Scientist: How does a nanobody grip a helical patch of leucines, alanines and aromatic rings while accommodating the aspartates at its edge? The target is a Bacillaceae molybdenum metabolism regulator, possibly just one domain of it.

Target sequence: MNKQQFWQLIEQSNKQEEPIEWLTETLAQKEVAEIVDLEYYFQTFQQESYQSRLWAAAYLLMDGCSDDTFDYFCGWLIIQGEETFHKVLESPEYLAAYITEENLGEEGYPQNEELLTAGFDACTLKKTGDIK

Starting nanobody: EVQLVESGGGLVQPGGSLRLSCAASGRTDSPLIMGWFRQAPGKGRELVASILAEGDLTYYPDSVEGRFTISRDNAKRMVYLQMNSLRAEDTAVYYCAALTTYTSRHEYDYWGQGTQVTVSS

Predicted complex (target, then binder):
């Protein structure tokens, strides 16, 4: 799996009723090496998100931000797709025009914890036929 | 060090308007976030508006959404709070605050001394 294929898979997941569930099930059908590549790209983009300006935007939007909730914010941001991800990293104020009720996560916050474990869950599903 | 000085508080009738100002002085470190807080007698301090130091991203709690507007003028080192449709429950001391660095504490690190706003008939 290359970088372009990573983003294509992310953007396909956004068309689904349950994006992370679909992503996990789709990954479980791939070779383990491709699941590892997806996890590598996710961690790479999450590391790129560790910037003071992005932290400030997350802090403002969520009325506070812990290390854990910042990681969930990064998951939410990555699942929005490649274009949104890069625009927000360049100019976090883009979030003011981007955010709607429809694209927020649980509790009305820009958070997605489930993306952080999608690779692990896919490997578990592949081995057992069930998510642990 | 950064010093924050609020002004513009006072007595106003219900339904009236006030504009608060916050002047920043001292070190020229750019804050990450500027905010307005208020504290009514016998209550905890609560956020009423915040704004990124760069750009137009803002936050308001439901209690003031649509009535209060935060803005800034970085050239003058000023932050403003426009308060419209004021109610008796808006009576409080209003504080300007700055979040200047990312820290593990996740708290605003500079505070003004406050300006009193009283909404009364």
């Amino acid at each position: 799996m290359n970088k372009q294929q990573f983003w294509q898979l992310i953007e396909q997941s956004n068309k689904q009723e349950e994006p992370i569930e679909w992503l996990t099930e789709t990954l479980a059908q791939k070779e383990v090496a491709e699941i590892v590549d997806l996890e590598y790209y996710f961690q790479t983009f999450q590391q790129e998100s560790y910037q003071s300006r992005l932290w400030a935007a997350a802090y403002l939007l969520m009325d506070g931000c812990s290390d854990d909730t910042f990681d969930y914010f990064c998951g939410w941001l990555i699942i929005q797709g490649e274009e949104t991800f890069h625009k927000v990293l360049e100019s976090p104020e883009y979030l003011a025009a981007y955010i709607t009720e429809e694209n927020l996560g649980e509790e009305g916050y820009p958070q997605n914890e489930e993306l952080l474990t999608a690779g692990f869950d896919a490997c578990t599903l592949k081995k057992t036929g069930d998510i642990k | 060090e950064v010093q924050l000085v609020e002004s513009g508080g006072g007595l106003v009738q219900p339904g009236g308007s006030l504009r608060l100002s916050c002047a920043a002085s001292g070190r020229t470190d750019s804050p990450l976030i500027m905010g307005w807080f208020r504290q009514a007698p016998g209550k905890g301090r609560e956020l009423v508006a915040s704004i990124l130091a760069e750009g137009d991203l803002t936050y308001y709690p439901d209690s003031v959404e649509g009535r209060f507007t935060i803005s800034r003028d970085n050239a003058k080192r000023m932050v403003y709070l426009q308060m419209n449709s004021l109610r008796a429950e808006d009576t409080a001391v209003y504080y300007c605050a700055a979040l200047t660095t990312y820290t593990s504490r996740h708290e605003y690190d500079y505070w003004g001394q406050g300006t009193q706003v009283t909404v009364s008939s």

Colleague: Numbering runs sequentially along each chain, without an antibody scheme. At the start, binder I33 in CDR1 and L52 and L57 in CDR2 gather around target L60, while CDR3 reaches target W55, Y59 and D67. All structures and binding effects here are computed, and would need testing by experiment.

Scientist: What does Y102W do in CDR3?

Colleague: Predicted binding is stronger, making this the running best. The tyrosine lies against target W55 and hydrogen-bonds to D67. Tryptophan gives up that bond but keeps W55 and adds target Y50, Q51, S52 and F70. Its broader ring appears to be worth more than the polar contact.

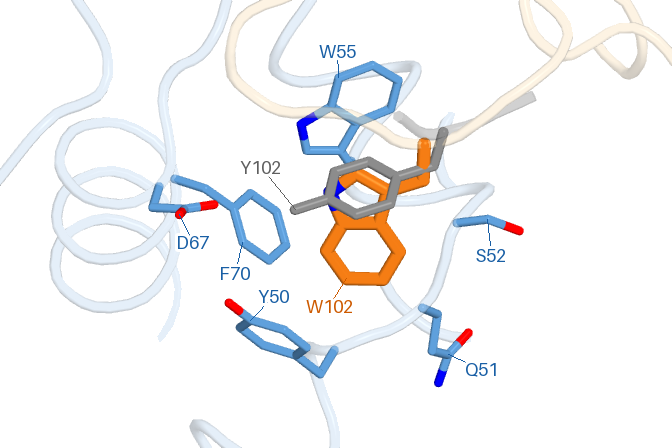
Y102W beside target Y50, Q51, S52, W55, D67 and F70, with the old side chain gray, the new one orange and target residues blue. Throughout, dashed lines are the polar contacts of just the one model drawn; some don't hold up in repeat predictions, and the text doesn't count them.

Scientist: What about T103G+S104G+H106R, further along that loop?

Colleague: They give stronger predicted binding and join Y102W in the running best. G104 forms a backbone hydrogen bond to target D67, which serine only brushed. H106 merely grazed target Y59 in the previous design, whereas R106 makes a backbone hydrogen bond to it and rests against target W55. Position 103 stays in light contact. The glycines may let the loop bend closer, though no single change can take the credit.

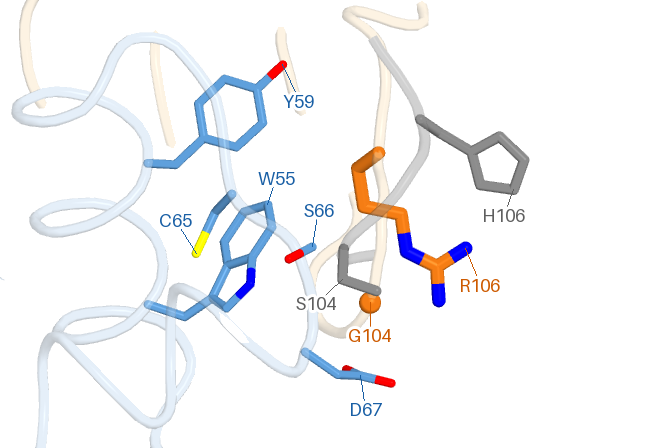
H106R and S104G with target W55, Y59, C65, S66 and D67.

Scientist: And I33W in CDR1?

Colleague: Predicted binding is much weaker. Isoleucine fits against target A56, Y59 and L60, but with tryptophan the binder cannot be placed reliably. The space is probably too tight for a double ring.

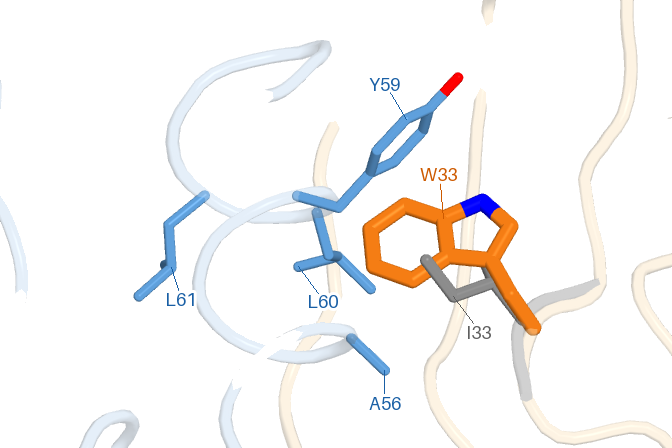
I33W laid onto the earlier pose, beside target A56, Y59, L60 and L61.

Scientist: How does L57I fare in CDR2?

Colleague: It has weaker predicted binding than the running best. Leucine meets target A57, L60, L61, L95 and A96. Isoleucine keeps L60 and L61 and picks up E93, while binder S50 and Y108 lose their packing. Branching nearer the backbone seems to fit this hydrophobic patch less well.

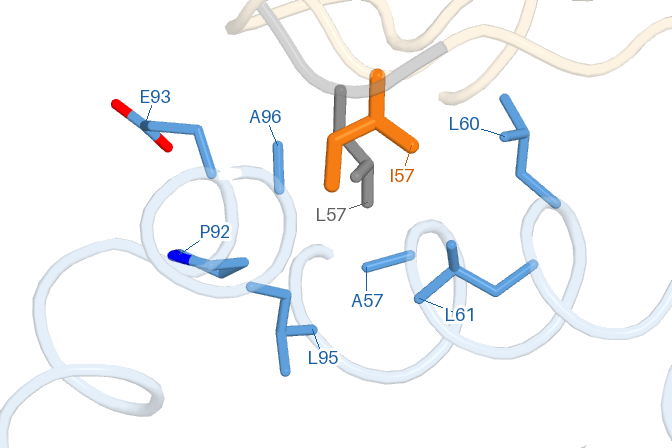
L57I among target A57, L60, L61, E93, L95 and A96.

Scientist: And L57P?

Colleague: Predicted binding becomes far weaker. The binder adopts another pose, with proline against target D37, Y40 and Y41, away from leucine's patch. Proline's short reach and constrained backbone may both contribute.

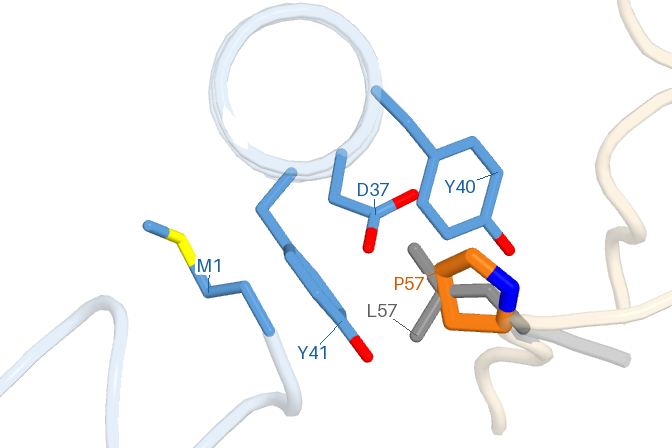
L57P near target D37, Y40 and Y41, with the old binder laid onto the new pose.

Scientist: What happens with I51V, also in CDR2?

Colleague: Predicted binding is essentially unchanged, so I51 stays. Either side chain only skims target L60, which may explain the tolerance. A salt bridge appears between binder E54 and target R53 without evident benefit.

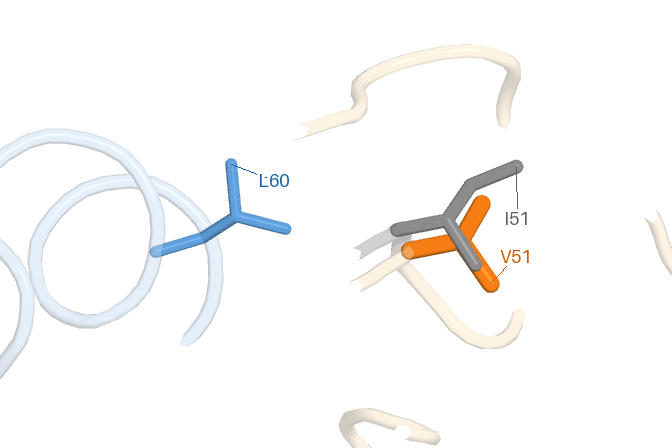
I51V beside target L60.

Scientist: What about E54H+L57Y+R105Q, across CDR2 and CDR3?

Colleague: The result is much weaker predicted binding, with no dependable pose. Binder E54 had only slight contact with target R53 and E93, as did binder R105 with target C65 and S66. Replacing the well-packed L57 with a bulky tyrosine is a plausible cause, but the changes are not separated.

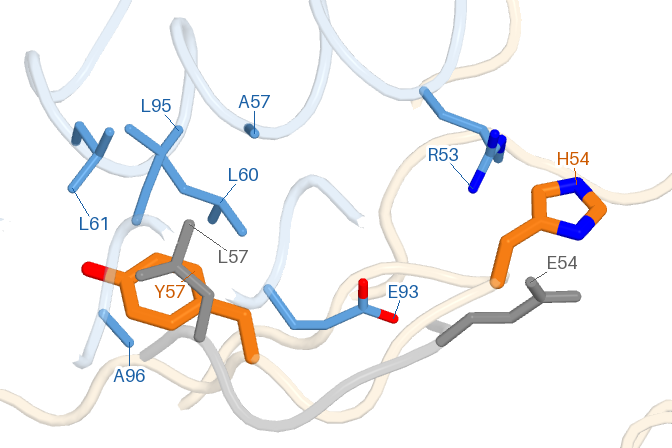
L57Y and E54H with target R53, A57, L60, L61 and E93.

Scientist: How about W102P+G104S+R106K in CDR3?

Colleague: Together they make predicted binding far weaker. P102 retains target S52 and W55 but loses Y50 and Q51, and S104 lacks the backbone bond to target D67. K106 keeps the bond to target Y59 but no longer lies against W55. A new backbone bond from binder G103 to target W55 apparently cannot compensate.

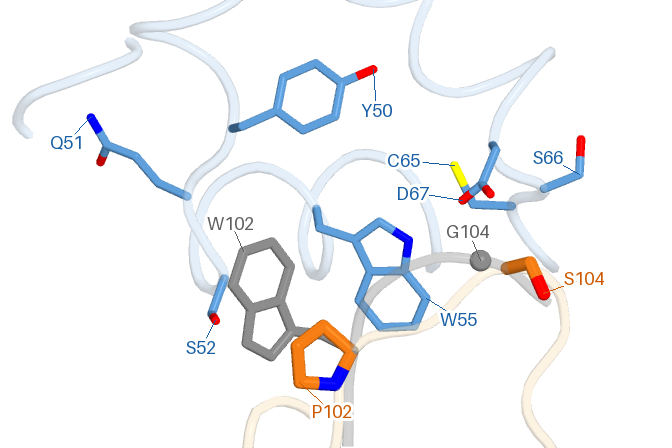
W102P and G104S with target Y50, Q51, S52, W55 and D67.

Scientist: And W102I by itself?

Colleague: Predicted binding is again much weaker. Tryptophan covers target Y50, Q51, S52 and W55, while isoleucine finds no lasting contact. Binder G104 also loses its bond to target D67, and binder Y108 leaves target Y59. This suggests that the flat ring helps seat the whole loop.

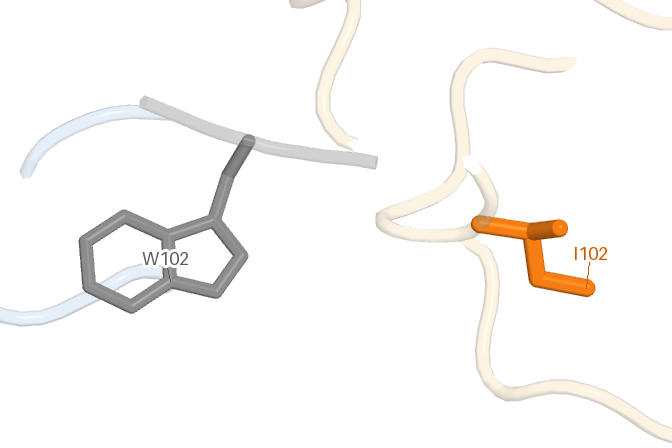
W102I, with the old binder laid onto the new pose.

Scientist: What do the charged replacements S50E+Y59K+R105D do?

Colleague: They leave predicted binding about level and are not carried forward. In CDR2, binder Y59 rests against target L60 and D63. Lysine keeps L60, forms a salt bridge with D63 and hydrogen-bonds to the backbone of target L61. Position 50 still meets target L60, and 105 remains peripheral. However, binder I33 loses target L60 and binder Y108 loses target Y59, so lost packing may cancel the polar gains.

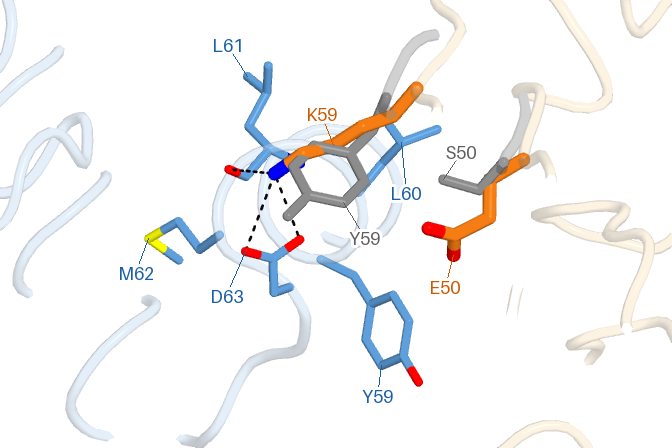
Y59K and S50E with target Y59, L60, L61 and D63.

Scientist: What about G103P in CDR3?

Colleague: Much weaker binding is predicted. Glycine only brushes target W55 and D67, and proline has no stable contact. The larger losses lie elsewhere: binder G104 no longer bonds to target D67, and binder S50 and Y59 lose target L60 and D63, respectively. Glycine probably allows a backbone shape that proline cannot adopt.

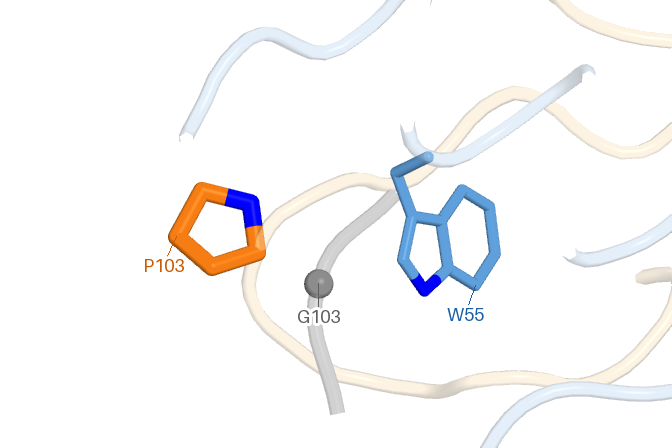
G103P beside target W55.

Scientist: How does L57F compare with the running best?

Colleague: Its predicted binding is weaker. Phenylalanine keeps most of leucine's partners, exchanging target L95 for E93, but binder S50 comes off target L60 and binder Y59 off target D63. Fitting the ring in may displace its neighbors.

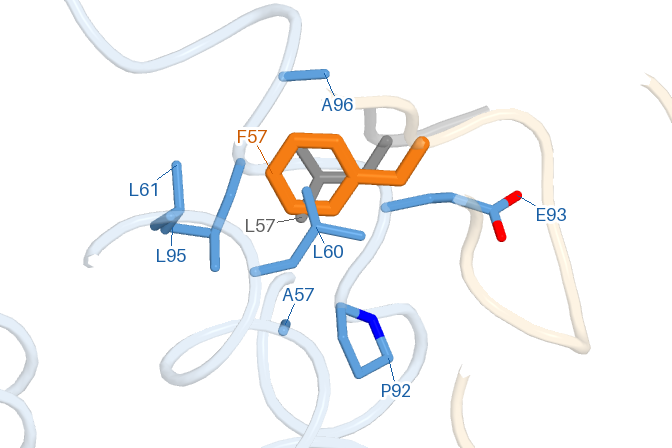
L57F among target A57, L60, L61, E93, L95 and A96.

Scientist: And Y108R, late in CDR3?

Colleague: That makes predicted binding far weaker. Tyrosine leans on target Y59, whereas arginine holds no consistent contact. Binder S50, L99 and W102 also lose target L60, W55 and Y50, respectively, so the ring may support the interface beyond its own contact.

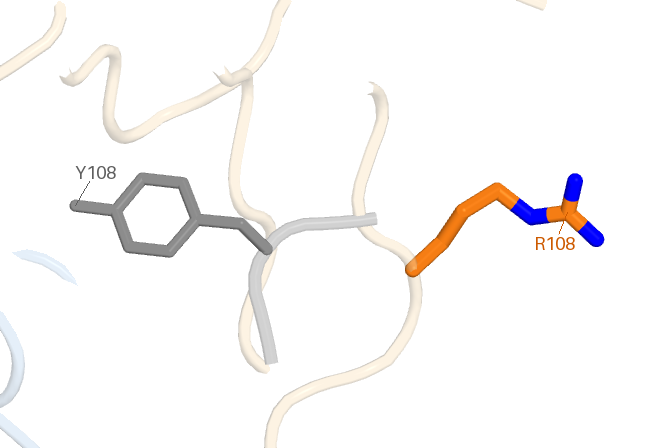
Y108R, with the old binder laid onto the new pose.

Scientist: What comes of G55N+Y59N+G104R, in CDR2 and CDR3?

Colleague: Predicted binding is weaker, and the pose differs. Binder G55 was lightly touching target E93, binder Y59 lay on target L60 and D63, and binder G104 bonded to target D67. Now N55 hydrogen-bonds to target D37, N59 bonds to target K3, Y40, T44 and E48, and R104 meets target T117. These new bonds apparently do not make up for the original site.

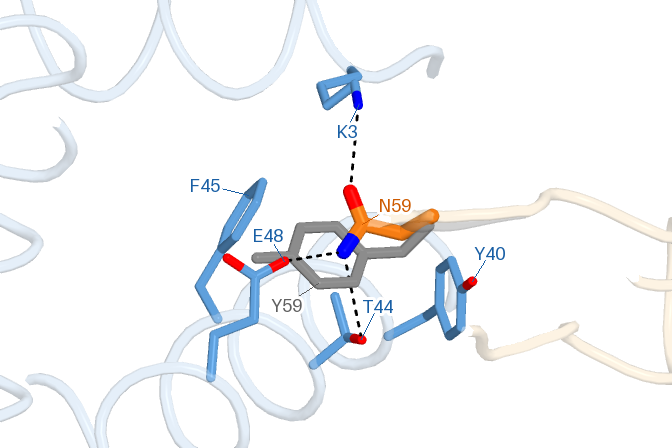
Y59N near target K3, Y40, T44 and E48, with the old binder laid onto the new pose.

Scientist: And W102I+G103T+G104S?

Colleague: This design has far weaker predicted binding. I102 reaches target S52 and W55 but misses Y50 and Q51, while T103 and S104 make no steady contact, forfeiting the backbone bond to target D67. Binder R106 gains contacts, including a salt bridge with D67, without rescuing the design. W102I is already very costly alone, so the share of the other changes is unclear.

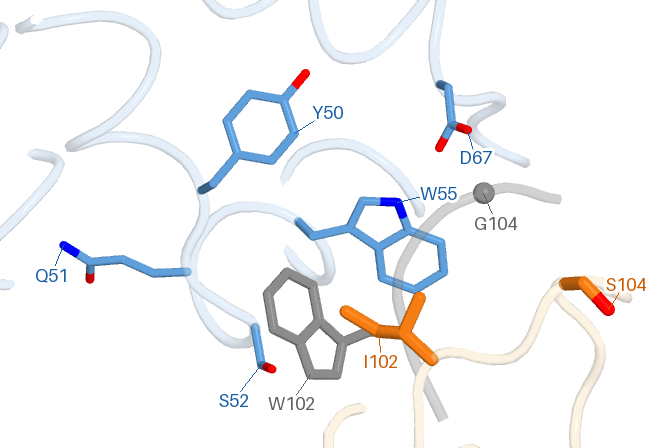
W102I and G104S with target Y50, Q51, S52, W55 and D67.

Scientist: What about I33V+W102Y+G103V?

Colleague: Predicted binding is much weaker, and the pose is too uncertain to read new contacts. The changes shrink the side chains facing target L60 and Y50 and put a branched residue in place of a flexible glycine. Any of these could matter.

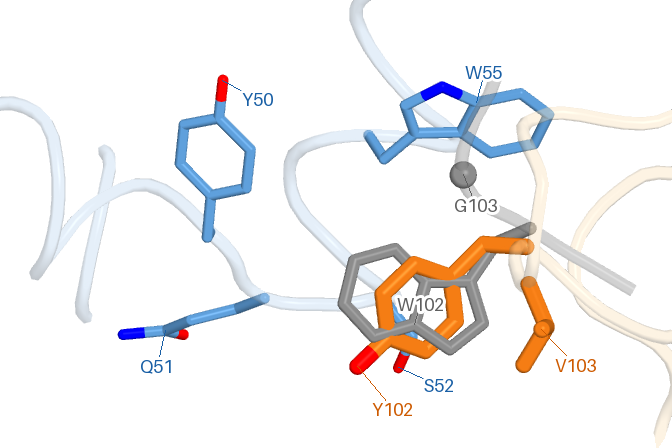
W102Y and G103V with target Y50, Q51, S52 and W55.

Scientist: How does E54R+T101G+W102F do?

Colleague: Far weaker binding is predicted, with no trustworthy placement. Binder E54 and T101 scarcely touched the target, so losing tryptophan's spread from target Y50 to W55 is one suspect. Charge reversal or a looser loop could also contribute.

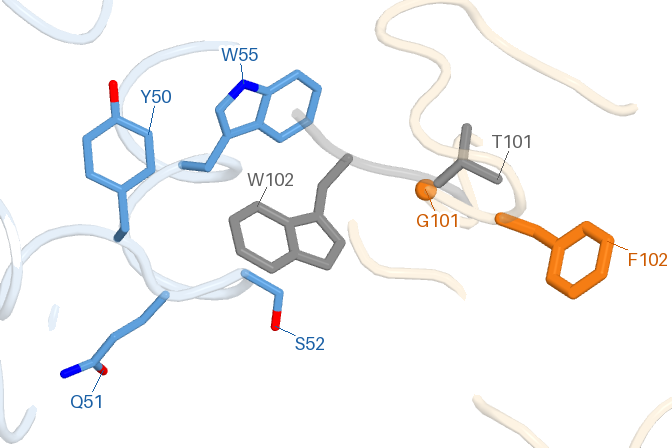
W102F and T101G laid onto the earlier pose, beside target Y50, Q51, S52 and W55.

Scientist: And L99S+W102Y+R106H?

Colleague: Predicted binding turns out much weaker, and no reliable pose emerges. All three replaced CDR3 residues lay against target W55, and L99 and R106 also engaged target Y59. Thinning the cover over those rings is a reasonable explanation for the combined effect.

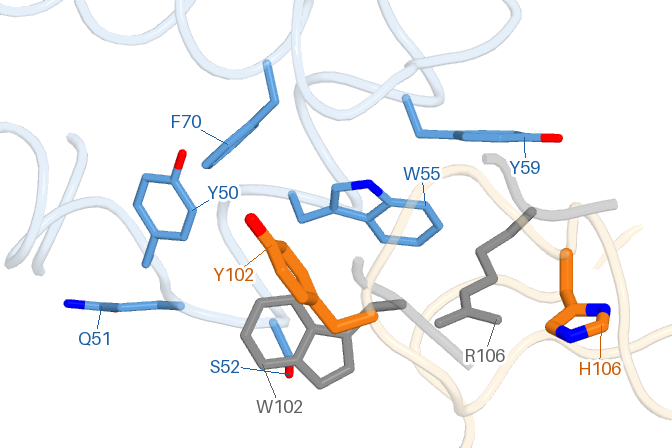
W102Y and R106H with target Y50, Q51, S52, W55, Y59 and F70.

Scientist: Which design is best overall?

Colleague: The one carrying Y102W+T103G+S104G+H106R. Its predicted binding is much stronger than the starting nanobody's, with moderate confidence in the modelled interface.

Final sequence: EVQLVESGGGLVQPGGSLRLSCAASGRTDSPLIMGWFRQAPGKGRELVASILAEGDLTYYPDSVEGRFTISRDNAKRMVYLQMNSLRAEDTAVYYCAALTTWGGRREYDYWGQGTQVTVSS

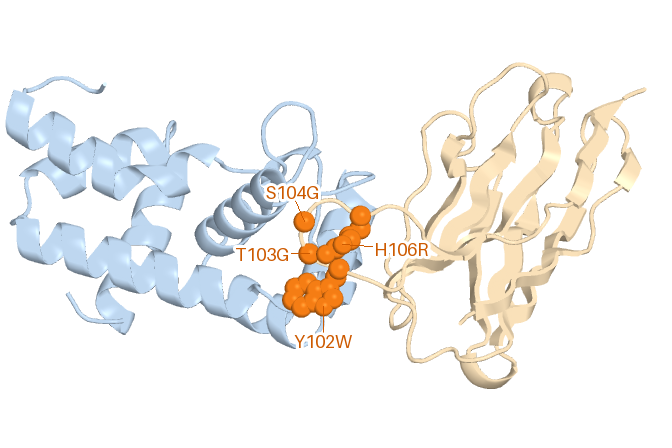
The final complex, with the target pale blue, the binder pale orange and side chains that differ from the start as orange spheres.

Scientist: What does this target want from a binder?

Colleague: The predictions favor closely fitted hydrophobic cover over two neighboring areas. Around target L60, that comes from the aliphatic side chains of binder I33, L52 and L57. Shape matters here: leucine at 57 does better than isoleucine, phenylalanine or proline, and isoleucine at 33 far better than tryptophan.

Around target W55 and Y59, they favor a broad tryptophan at binder 102 and tyrosine at 108, with L99 and R106 alongside, although those two are never varied alone. Glycines at 103 and 104 appear to let the backbone reach target D67.

They argue against proline at 103, smaller residues at 102 and arginine at 108. They also show no net gain from added salt bridges in these designs, so the modelled priority is to preserve packing and the shape of CDR3.